# Design review: a nanobody against a VapC family toxin

Target, a type II toxin-antitoxin system VapC family toxin from Coriobacteriia: MIYLDTSTCVGLLRGDISVSPATMHSIAPTELGIPVVVESELLIAATQSRDAERNTQIVRQFLLPFDKVPYDSSCCNLHCRIRLHLESVGAPTGTNIIVIAAMAMRHDATLLTCSPDLYRRIPGLKMVECGNDLEESLRLC

Starting nanobody: QVQLVESGGGLVQAGGSLRLSCAASGSIENALYVGWYRQAPGKQRELVAAIFGAGGTKYADSVKGRFTLSRDNAKNTVYLQMNSLKPEDTAVYYCNVWKSGSYWGQGTQVTVSS

Modelled complex:
């Protein structure tokens, strides 16, 4: 199971990240998930863009084939532990980053992100940094 | 740029079958996903079926067990076999490819009479 964060989805939407046949073979047995908070962030960015109506439609259609992962109470203990740990080490971290991490850890998913520094202080998070090529990023999984 | 042309739509009685084809002008082998969407009058476009990469498939719950998505990379073609058709399957069916952007066909009408 691989979860995509907002930075990875933006890279795919802009065409900054390519997909190769070898990468698609390695993904085929692995289900790709989109945390529902990532969907919210993408819709916010699209709504604030200069072509909001068109970009919102593009985001909705991009997301349709993916499993959208809900945030529910099963993640709450992890959310609490992550936040308290980050506070104890003086590492200010946004709520959505902690939610994404808690969801990934709760479901034993690997997070694919283009912004690994946002998650670097969260212990126990399985994480792979995306590159210019999605195949290269997933090879490090 | 990838151009997509759908075919195989038409009028069919309930319980019947149709096979939709989507021919691509270029390679679809390295697409993130390929699939079929549908849109009934006055409704939003919805996913029918998609293939992620070379093999992972997703079906809408309403079509599971009745529709089969496949593709032939050598022919750059995506197929949707539609069996046990129902009046609620009536829609325009669109082929979609995501490959450094989203590409759509013009659609093919499927009409299922009761």
């Amino acid at each position: 199971m691989i979860y995509l964060d907002t930075s990875t989805c933006v890279g795919l939407l802009r065409g900054d990240i390519s997909v190769s046949p070898a990468t698609m073979h390695s993904i085929a047995p692995t289900e790709l998930g989109i945390p529902v908070v990532v969907e919210s962030e993408l819709l916010i960015a699209a709504t604030q863009s200069r072509d909001a109506e068109r970009n919102t439609q593009i985001v909705r259609q991009f997301l349709l084939p993916f499993d959208k992962v809900p945030y529910d109470s099963s993640c709450c203990n992890l959310h609490c532990r992550i936040r308290l740990h980050l506070e104890s080490v003086g590492a200010p971290t946004g709520t959505n980053i902690i939610v994404i991490a808690a969801m990934a850890m709760r479901h034993d998913a690997t997070l694919l992100t283009c912004s690994p520094d946002l998650y670097r202080r969260i212990p126990g998070l399985k994480m792979v940094e995306c590159g210019n090529d999605l195949e290269e990023s997933l090879r490090l999984c | 740029q990838v151009q997509l042309v759908e075919s195989g739509g038409g009028l069919v009685q309930a319980g019947g079958s149709l096979r939709l084809s989507c021919a691509a002008s270029g390679s679809i082998e390295n697409a993130l996903y390929v699939g079929w969407y549908r849109q009934a009058p006055g409704k939003q476009r919805e996913l029918v079926a998609a293939i992620f990469g070379a093999g992972g498939t997703k079906y809408a719950d309403s079509v599971k067990g009745r529709f089969t998505l496949s593709r032939d990379n050598a022919k750059n073609t995506v197929y949707l076999q539609m069996n046990s058709l129902k009046p609620e399957d009536t829609a325009v069916y669109y082929c979609n490819v995501w490959k450094s952007g989203s590409y759509w066909g013009q659609g093919t009408q499927v009409t299922v009479s009761s």

The site was a largely hydrophobic patch around target Leu12, Leu13, Phe62, Leu64, Pro65 and Phe66, with Gln61 and Asp67 offering polar contacts. In the starting design, binder Tyr33 and Phe52 lay against target Pro65 and Phe66, binder Trp98 covered target Leu13 and Phe62, and binder Lys58 paired with target Asp67.

All structures and binding outcomes described here were predicted by computation, and none came from an experiment. Mutations always refer to the binder, and numbering runs sequentially along each chain, without an antibody scheme.

## Step 1

Carrying p.Tyr33Val + p.Phe52Met + p.Gly56Glu, the nanobody was predicted to bind far less readily than the starting design, which was kept. Both aromatic rings had rested on target Pro65 and Phe66, and the tyrosine had hydrogen-bonded to the target backbone. The variant could not be placed reliably, perhaps because it lost both rings and those bonds together.

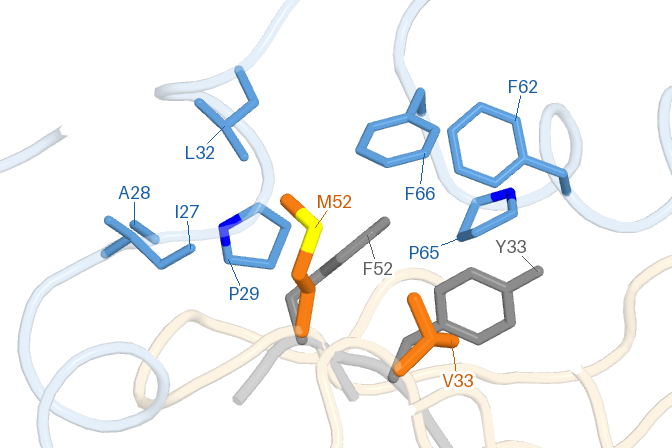
Binder p.Phe52Met + p.Tyr33Val near target Phe62, Pro65 and Phe66, with old side chains gray, new ones orange and target residues blue. Only one of the repeated predictions is pictured each time, with dashes for its possible hydrogen bonds; the text goes by what most predictions agree on, which may be fewer bonds.

## Step 2

The p.Ala50Gln + p.Gly55Pro + p.Lys58Arg variant looked like a far worse binder in the prediction and was dropped. Binder Lys58 had bonded to the backbone of target Pro65 and Phe66 and formed a salt bridge with Asp67. Arginine preserves the charge but changes the geometry, while glutamine adds bulk and proline restricts the loop. Without a dependable pose, the cause stayed open.

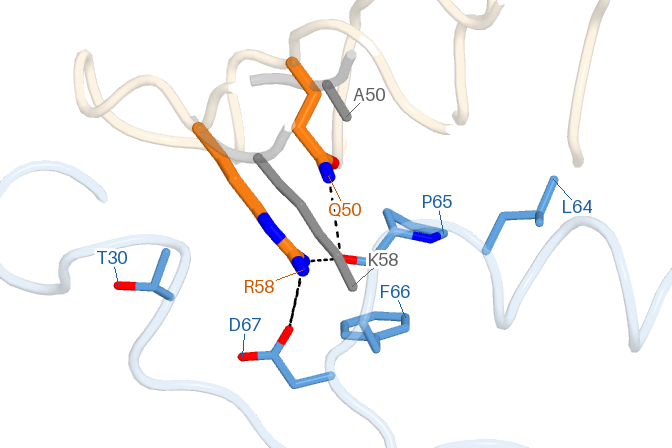
Binder p.Lys58Arg + p.Ala50Gln beside target Pro65, Phe66 and Asp67.

## Step 3

With p.Leu32Gly + p.Phe52Ser + p.Gly53Asn, predicted affinity fell sharply, and the starting design stood. Binder Leu32 had touched target Leu12 and Val19, and binder Phe52 had covered target Pro65 and Phe66. Glycine and serine offer little nonpolar surface, which may explain why no clear binding mode emerged.

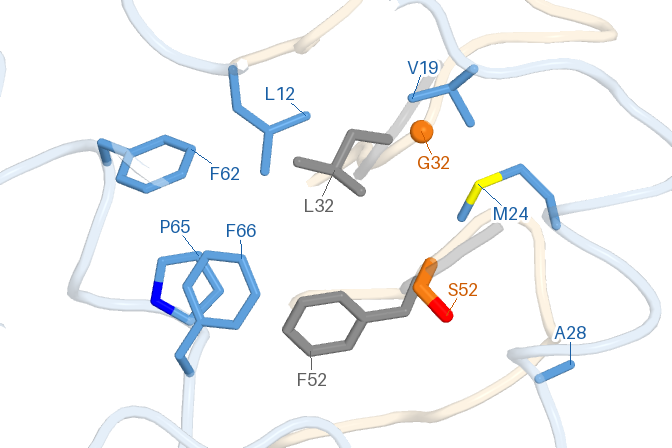
Binder p.Leu32Gly + p.Phe52Ser, overlaid on the earlier pose, with target Leu12, Val19, Pro65 and Phe66.

## Step 4

For p.Tyr33Leu + p.Gly53Tyr + p.Lys58Gly, modelled binding deteriorated greatly relative to the start, and the variant was set aside. Its placement was uncertain. Leucine and glycine cannot make the side-chain hydrogen bonds that binder Tyr33 and Lys58 had supplied, and the new tyrosine put a large ring where glycine had only grazed target Met24.

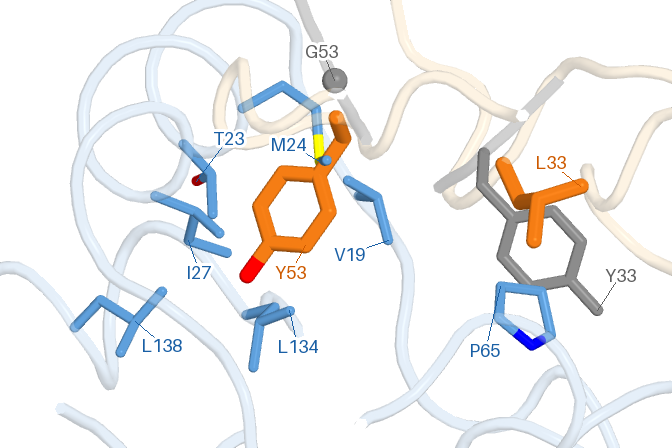
Binder p.Tyr33Leu + p.Gly53Tyr, overlaid on the earlier pose, with target Val19, Met24 and Pro65.

## Step 5

When p.Asn30Gly + p.Lys58Tyr was introduced, binding was predicted to weaken severely, so neither mutation was kept. Binder Asn30 had rested on target Ser20 and Pro21. The new contacts could not be established, but tyrosine lacks the positive charge that had paired with target Asp67, a plausible part of the loss.

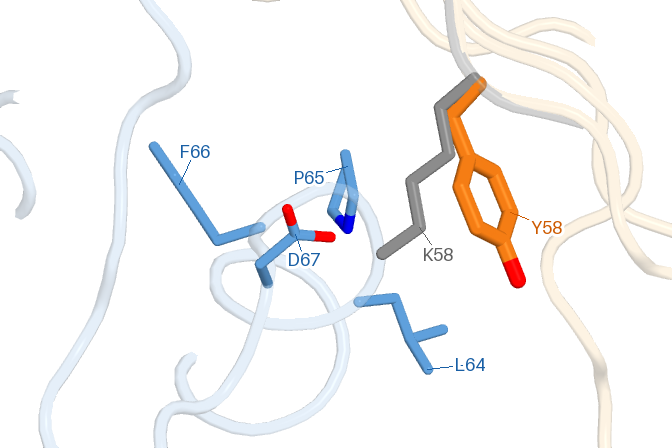
Binder p.Lys58Tyr, overlaid on the earlier pose, with target Pro65, Phe66 and Asp67.

## Step 6

Bearing p.Tyr33Ser + p.Lys58Val + p.Trp98Leu, the nanobody was expected to bind far less readily, leaving the start as the best design so far. The original side chains had together engaged target Leu13 and much of the stretch from Gln61 to Asp67. Smaller replacements probably gave up both packing and polar bonds, and no convincing complex resulted.

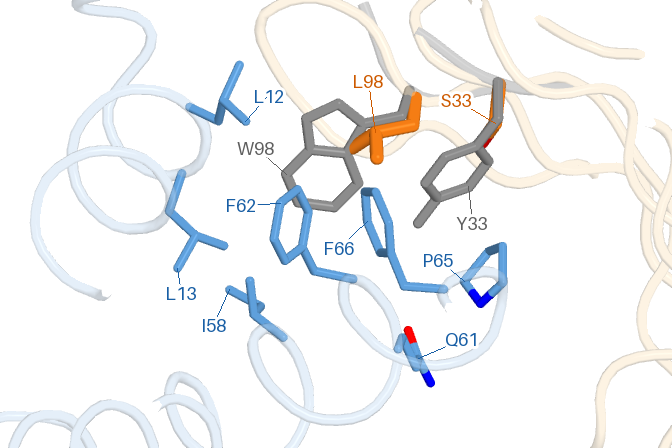
Binder p.Trp98Leu + p.Tyr33Ser, overlaid on the earlier pose, with target Leu13, Gln61, Phe62 and Pro65.

## Step 7

The p.Phe52Leu + p.Gly55Val + p.Trp98Phe variant looked like a better binder in the prediction and became the best design so far. Binder Val55 reached target Ile27 and Pro29, where glycine had made no lasting contact. Binder Phe98 kept target Leu13 and Phe62 and added Ile58 and Gln61, while binder Leu52 held target Pro65 but released Phe66.

Elsewhere, binder Asn30 lost its packing, and binder Tyr33 exchanged its backbone bond to target Phe62 for packing against that residue. Broader nonpolar contact may have outweighed the losses, though no single mutation could be credited.

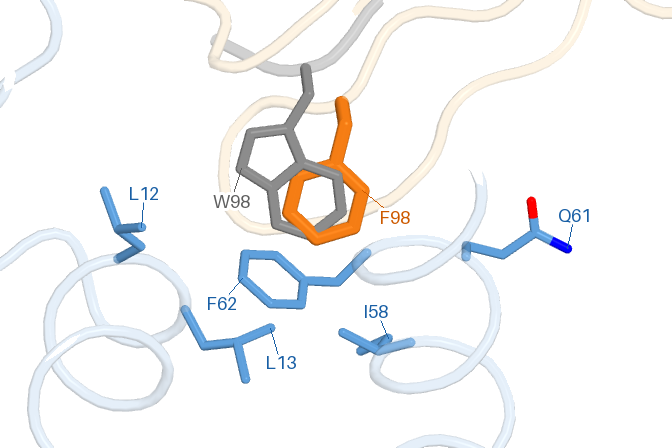
Binder p.Trp98Phe among target Leu13, Ile58, Gln61 and Phe62.

## Step 8

With p.Leu32Asp + p.Leu52Trp, computed affinity fell far below that of the step 7 design, which was retained. Binder Leu32 had sat among target Val19, Phe62 and Phe66, a costly place to bury a carboxylate. Tryptophan may also have crowded target Pro65, although the model was too uncertain to show either effect.

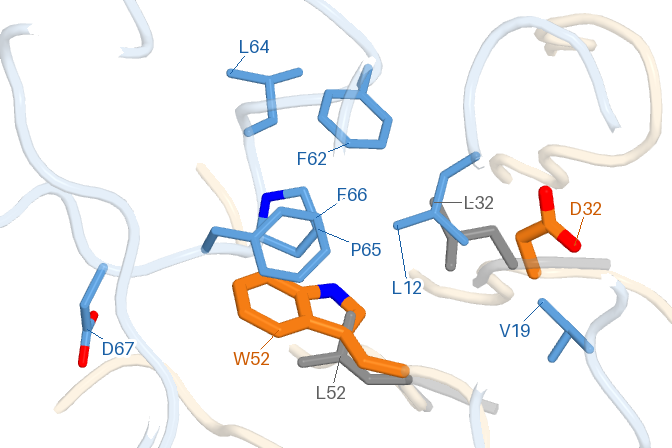
Binder p.Leu52Trp + p.Leu32Asp, overlaid on the earlier pose, with target Val19, Phe62, Pro65 and Phe66.

## Step 9

For p.Leu32Val + p.Gly53Leu, predicted binding improved greatly, and both mutations were carried forward. Binder Gly53 had only brushed target Val19, whereas leucine reached target Leu4, Leu12 and Leu32. Binder Val32 kept target Phe62 and Phe66 and traded Val19 for Leu12.

The pose shifted, and binder Leu52 gained contact with target Leu32 and Phe66. The shorter valine may have made room for the new leucine to join this hydrophobic cluster, but the two mutations were not tested apart.

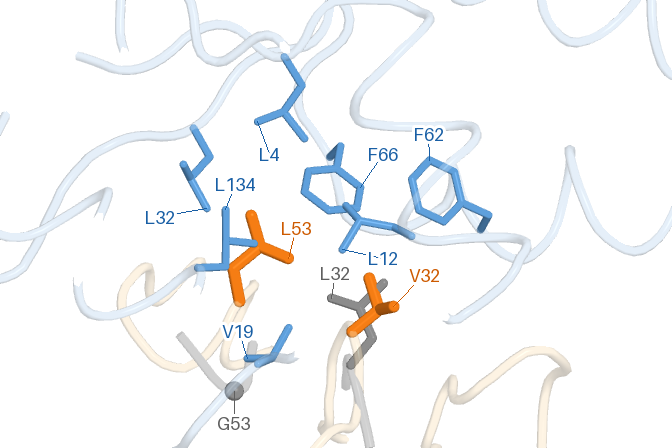
Binder p.Leu32Val + p.Gly53Leu among target Leu4, Leu12, Leu32, Phe62 and Phe66.

## Step 10

Once p.Asn30Val + p.Tyr33Phe + p.Ser100Gln was introduced, binding was predicted to weaken, and the step 9 design stood. Binder Phe33 preserved the ring packing but lost the hydrogen bond to the backbone of target Gln61. Binder Val30 gained contact with target Ser18, and binder Gln100 bonded to the backbone of target Arg14. The decline despite these additions suggested that the tyrosine hydroxyl mattered.

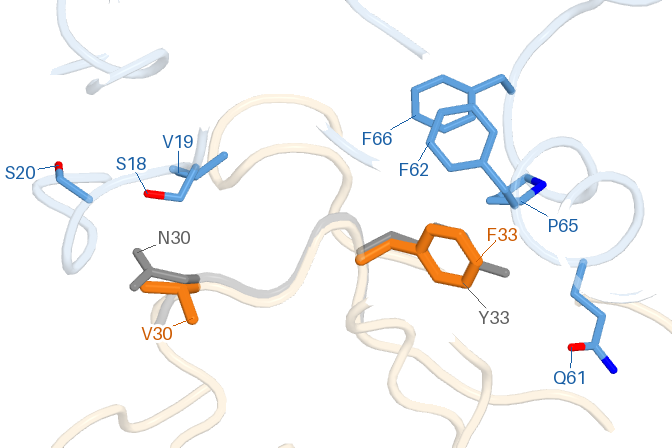
Binder p.Tyr33Phe + p.Asn30Val near target Ser18, Gln61, Phe62 and Pro65.

## Step 11

Given p.Val55Tyr + p.Gly56Glu + p.Lys58Asn, the nanobody was predicted to bind far less readily, and the mutations were discarded. Binder Val55 had lain against target Ile27 and Leu138, and binder Gly56 near target Thr30 and Leu32. No trustworthy pose emerged. Added bulk, an acid near nonpolar surface and loss of the salt bridge to target Asp67 could each have contributed.

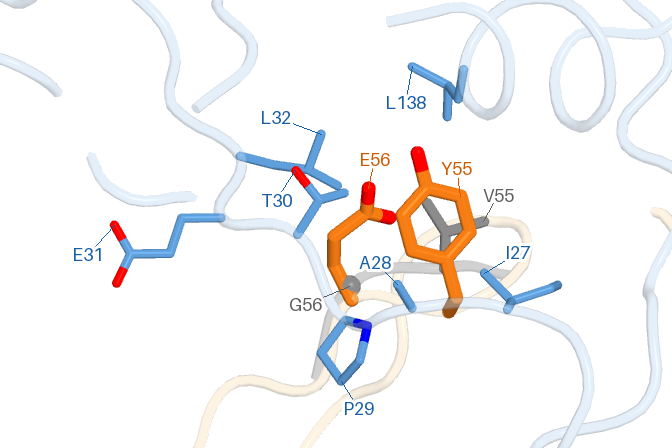
Binder p.Val55Tyr + p.Gly56Glu, overlaid on the earlier pose, with target Ile27, Thr30, Leu32 and Leu138.

## Step 12

The p.Leu52Trp + p.Lys58Leu variant was modelled as a far worse binder and was not kept. Binder Leu52 had fitted between target Leu32, Pro65 and Phe66, possibly too tight a space for tryptophan. Leucine at binder position 58 could not replace lysine's polar bonds. The variant's own contacts remained unresolved.

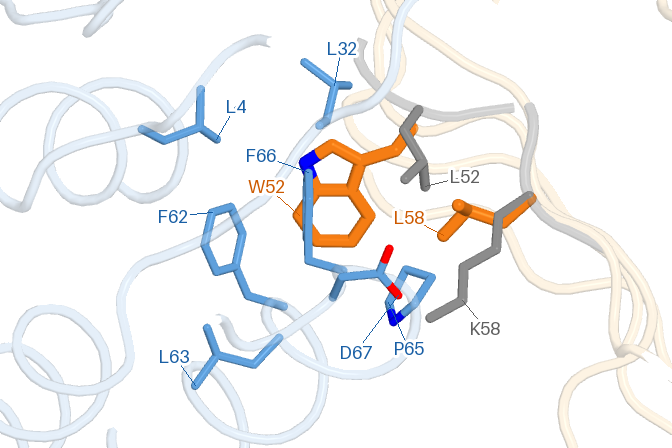
Binder p.Leu52Trp + p.Lys58Leu, overlaid on the earlier pose, with target Leu32, Pro65, Phe66 and Asp67.

## Step 13

With p.Val55Leu + p.Thr57Leu, predicted affinity stayed about where it was, so the step 9 design remained the best so far. Binder Leu55 kept target Leu138 but lost Ile27, and binder position 57 made no consistent contact before or after. This edge of the interface appeared to tolerate modest aliphatic changes.

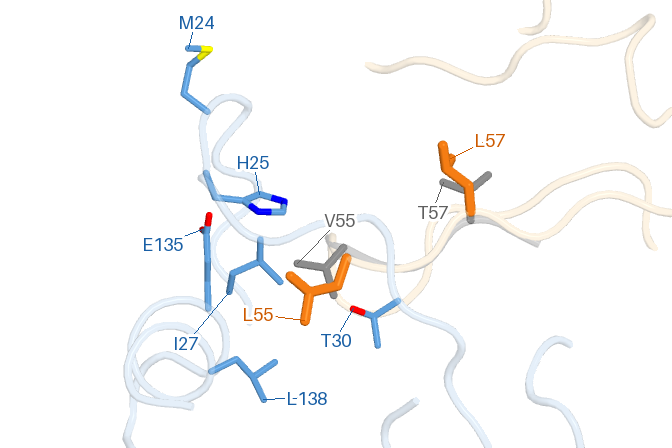
Binder p.Val55Leu + p.Thr57Leu near target Ile27, Thr30 and Leu138.

## Step 14

For p.Leu52Tyr + p.Phe98Gln, computed binding deteriorated severely, and the pair was dropped. Binder Phe98 had nestled against target Leu13, Ile58, Gln61 and Phe62, a mostly nonpolar surface likely to suit a ring better than an amide. Tyrosine also added bulk and a hydroxyl at binder position 52. Neither new side chain could be positioned with confidence.

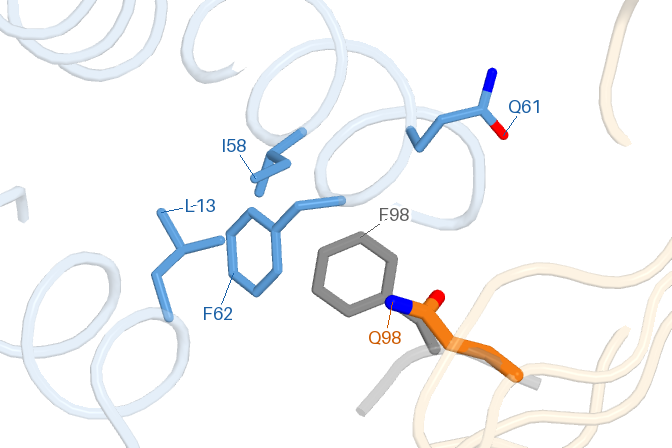
Binder p.Phe98Gln with target Leu13, Ile58, Gln61 and Phe62.

## Step 15

When p.Tyr33Ser + p.Leu52Tyr + p.Phe98Asn was introduced, binding was expected to weaken greatly, and the step 9 design stayed. Binder Tyr33 and Phe98 had both contacted target Gln61 and Phe62. Small polar replacements probably left that surface poorly covered, though there was no reliable complex to inspect.

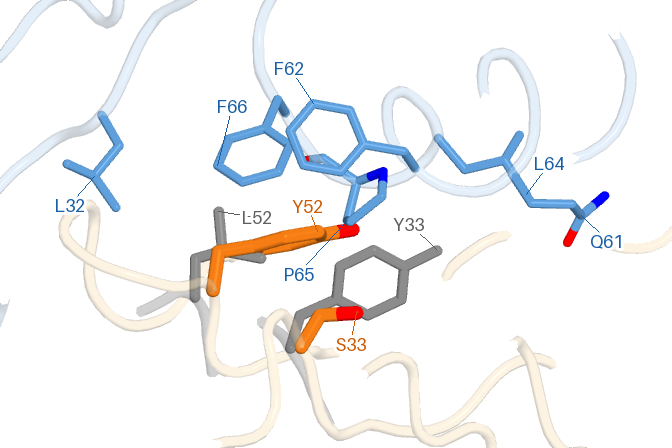
Binder p.Leu52Tyr + p.Tyr33Ser, overlaid on the earlier pose, with target Gln61, Phe62, Pro65 and Phe66.

## Step 16

Carrying p.Val32Leu + p.Ser102Glu, the nanobody was predicted to bind far less readily, and the variant, which found no settled pose, was discarded. Binder Val32 had touched target Leu12, Phe62 and Phe66, and binder Ser102 had hydrogen-bonded to target Gln61. Earlier designs had accommodated leucine at position 32, so it may have become crowded once binder Leu53 was present. Alternatively, glutamate may have disrupted the contact with target Gln61.

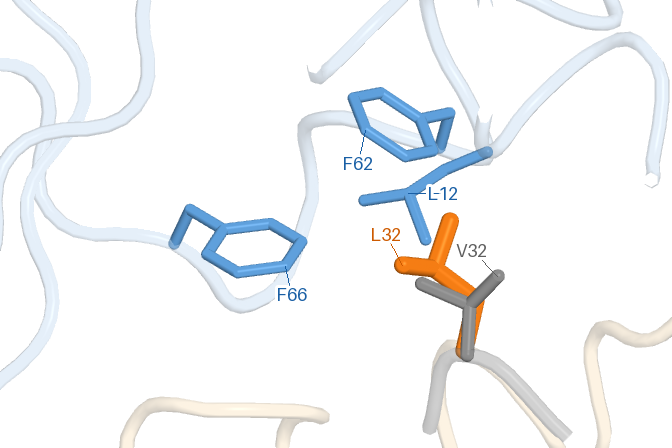
Binder p.Val32Leu, overlaid on the earlier pose, with target Leu12, Phe62 and Phe66.

## Step 17

The p.Gly56Val + p.Gly101Glu variant looked like a better binder in the prediction and became the best design so far. Neither glycine had made substantial contact. Binder Val56 now lay along target Pro29, Thr30, Glu31 and Leu32, while binder Glu101 formed a salt bridge with target Arg54 and touched Ile58. The gain could have come from the added packing, the charge pair or both.

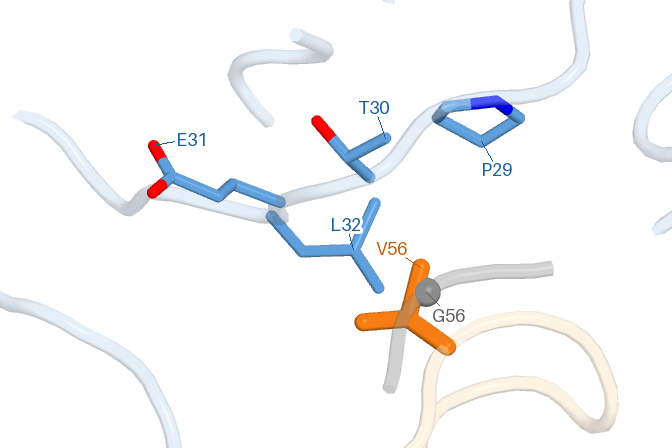
Binder p.Gly56Val beside target Pro29, Thr30, Glu31 and Leu32.

## Step 18

With p.Leu52Gly + p.Phe98Tyr, predicted affinity fell steeply from that of the step 17 design, and neither mutation was kept. Glycine removed the side chain that had met target Leu32, Pro65 and Phe66. Tyrosine added a hydroxyl to the ring that had faced target Leu13, Gln61 and Phe62. A cavity or an unpaired polar group could explain the result, but the pose was too uncertain to tell.

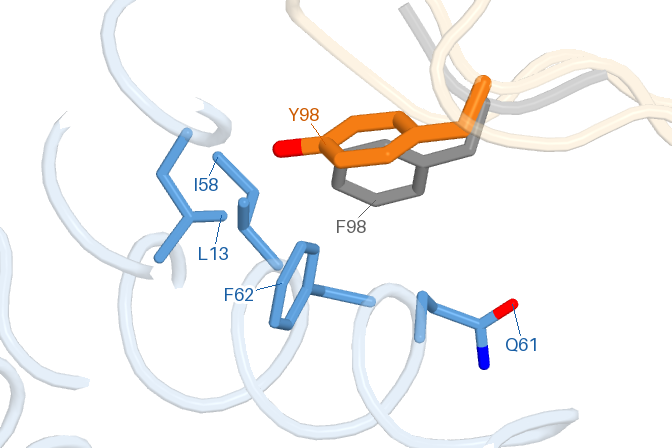
Binder p.Phe98Tyr, overlaid on the earlier pose, with target Leu13, Ile58, Gln61 and Phe62.

## The final design

The best design overall came from step 17: QVQLVESGGGLVQAGGSLRLSCAASGSIENAVYVGWYRQAPGKQRELVAAILLAVVTKYADSVKGRFTLSRDNAKNTVYLQMNSLKPEDTAVYYCNVFKSESYWGQGTQVTVSS

It combined p.Leu32Val + p.Phe52Leu + p.Gly53Leu + p.Gly55Val + p.Gly56Val + p.Trp98Phe + p.Gly101Glu. It was predicted to bind far better than the start, with a confidently modelled interface.

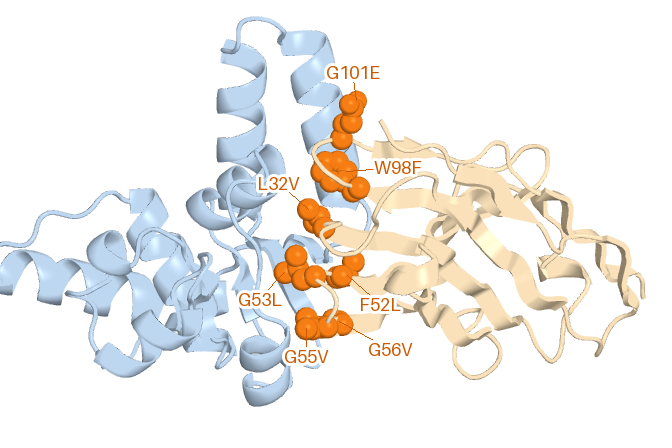
The final complex, with the target pale blue, the binder pale orange and side chains that differ from the start as orange spheres.

## What this target wants from a binder

The predictions favored aliphatic side chains at binder Val32, Leu52 and Leu53 over the patch formed by target Leu4, Leu12, Leu32, Phe62, Pro65 and Phe66, with binder Phe98 covering target Leu13 and Phe62. Every improvement included replacing a loop glycine that made little or no contact with a side chain that reached the target: leucine at 53, valine at 55 and 56, and glutamate at 101, opposite target Arg54.

They also favored keeping the polar anchors. Binder Tyr33 bonded to the backbone of target Gln61, and binder Lys58 to target Asp67 and the backbone of Pro65. Every variant altering either anchor was predicted to bind worse, even with phenylalanine or arginine as the substitute. Binder Ser102 and Trp104 added hydrogen bonds to target Gln61.

The predictions disfavored variants with acids at binder positions 32, 56 or 102, with tryptophan, tyrosine or very small residues at 52, or with polar residues at 98. Because every step combined mutations, these preferences remain inferences about individual positions.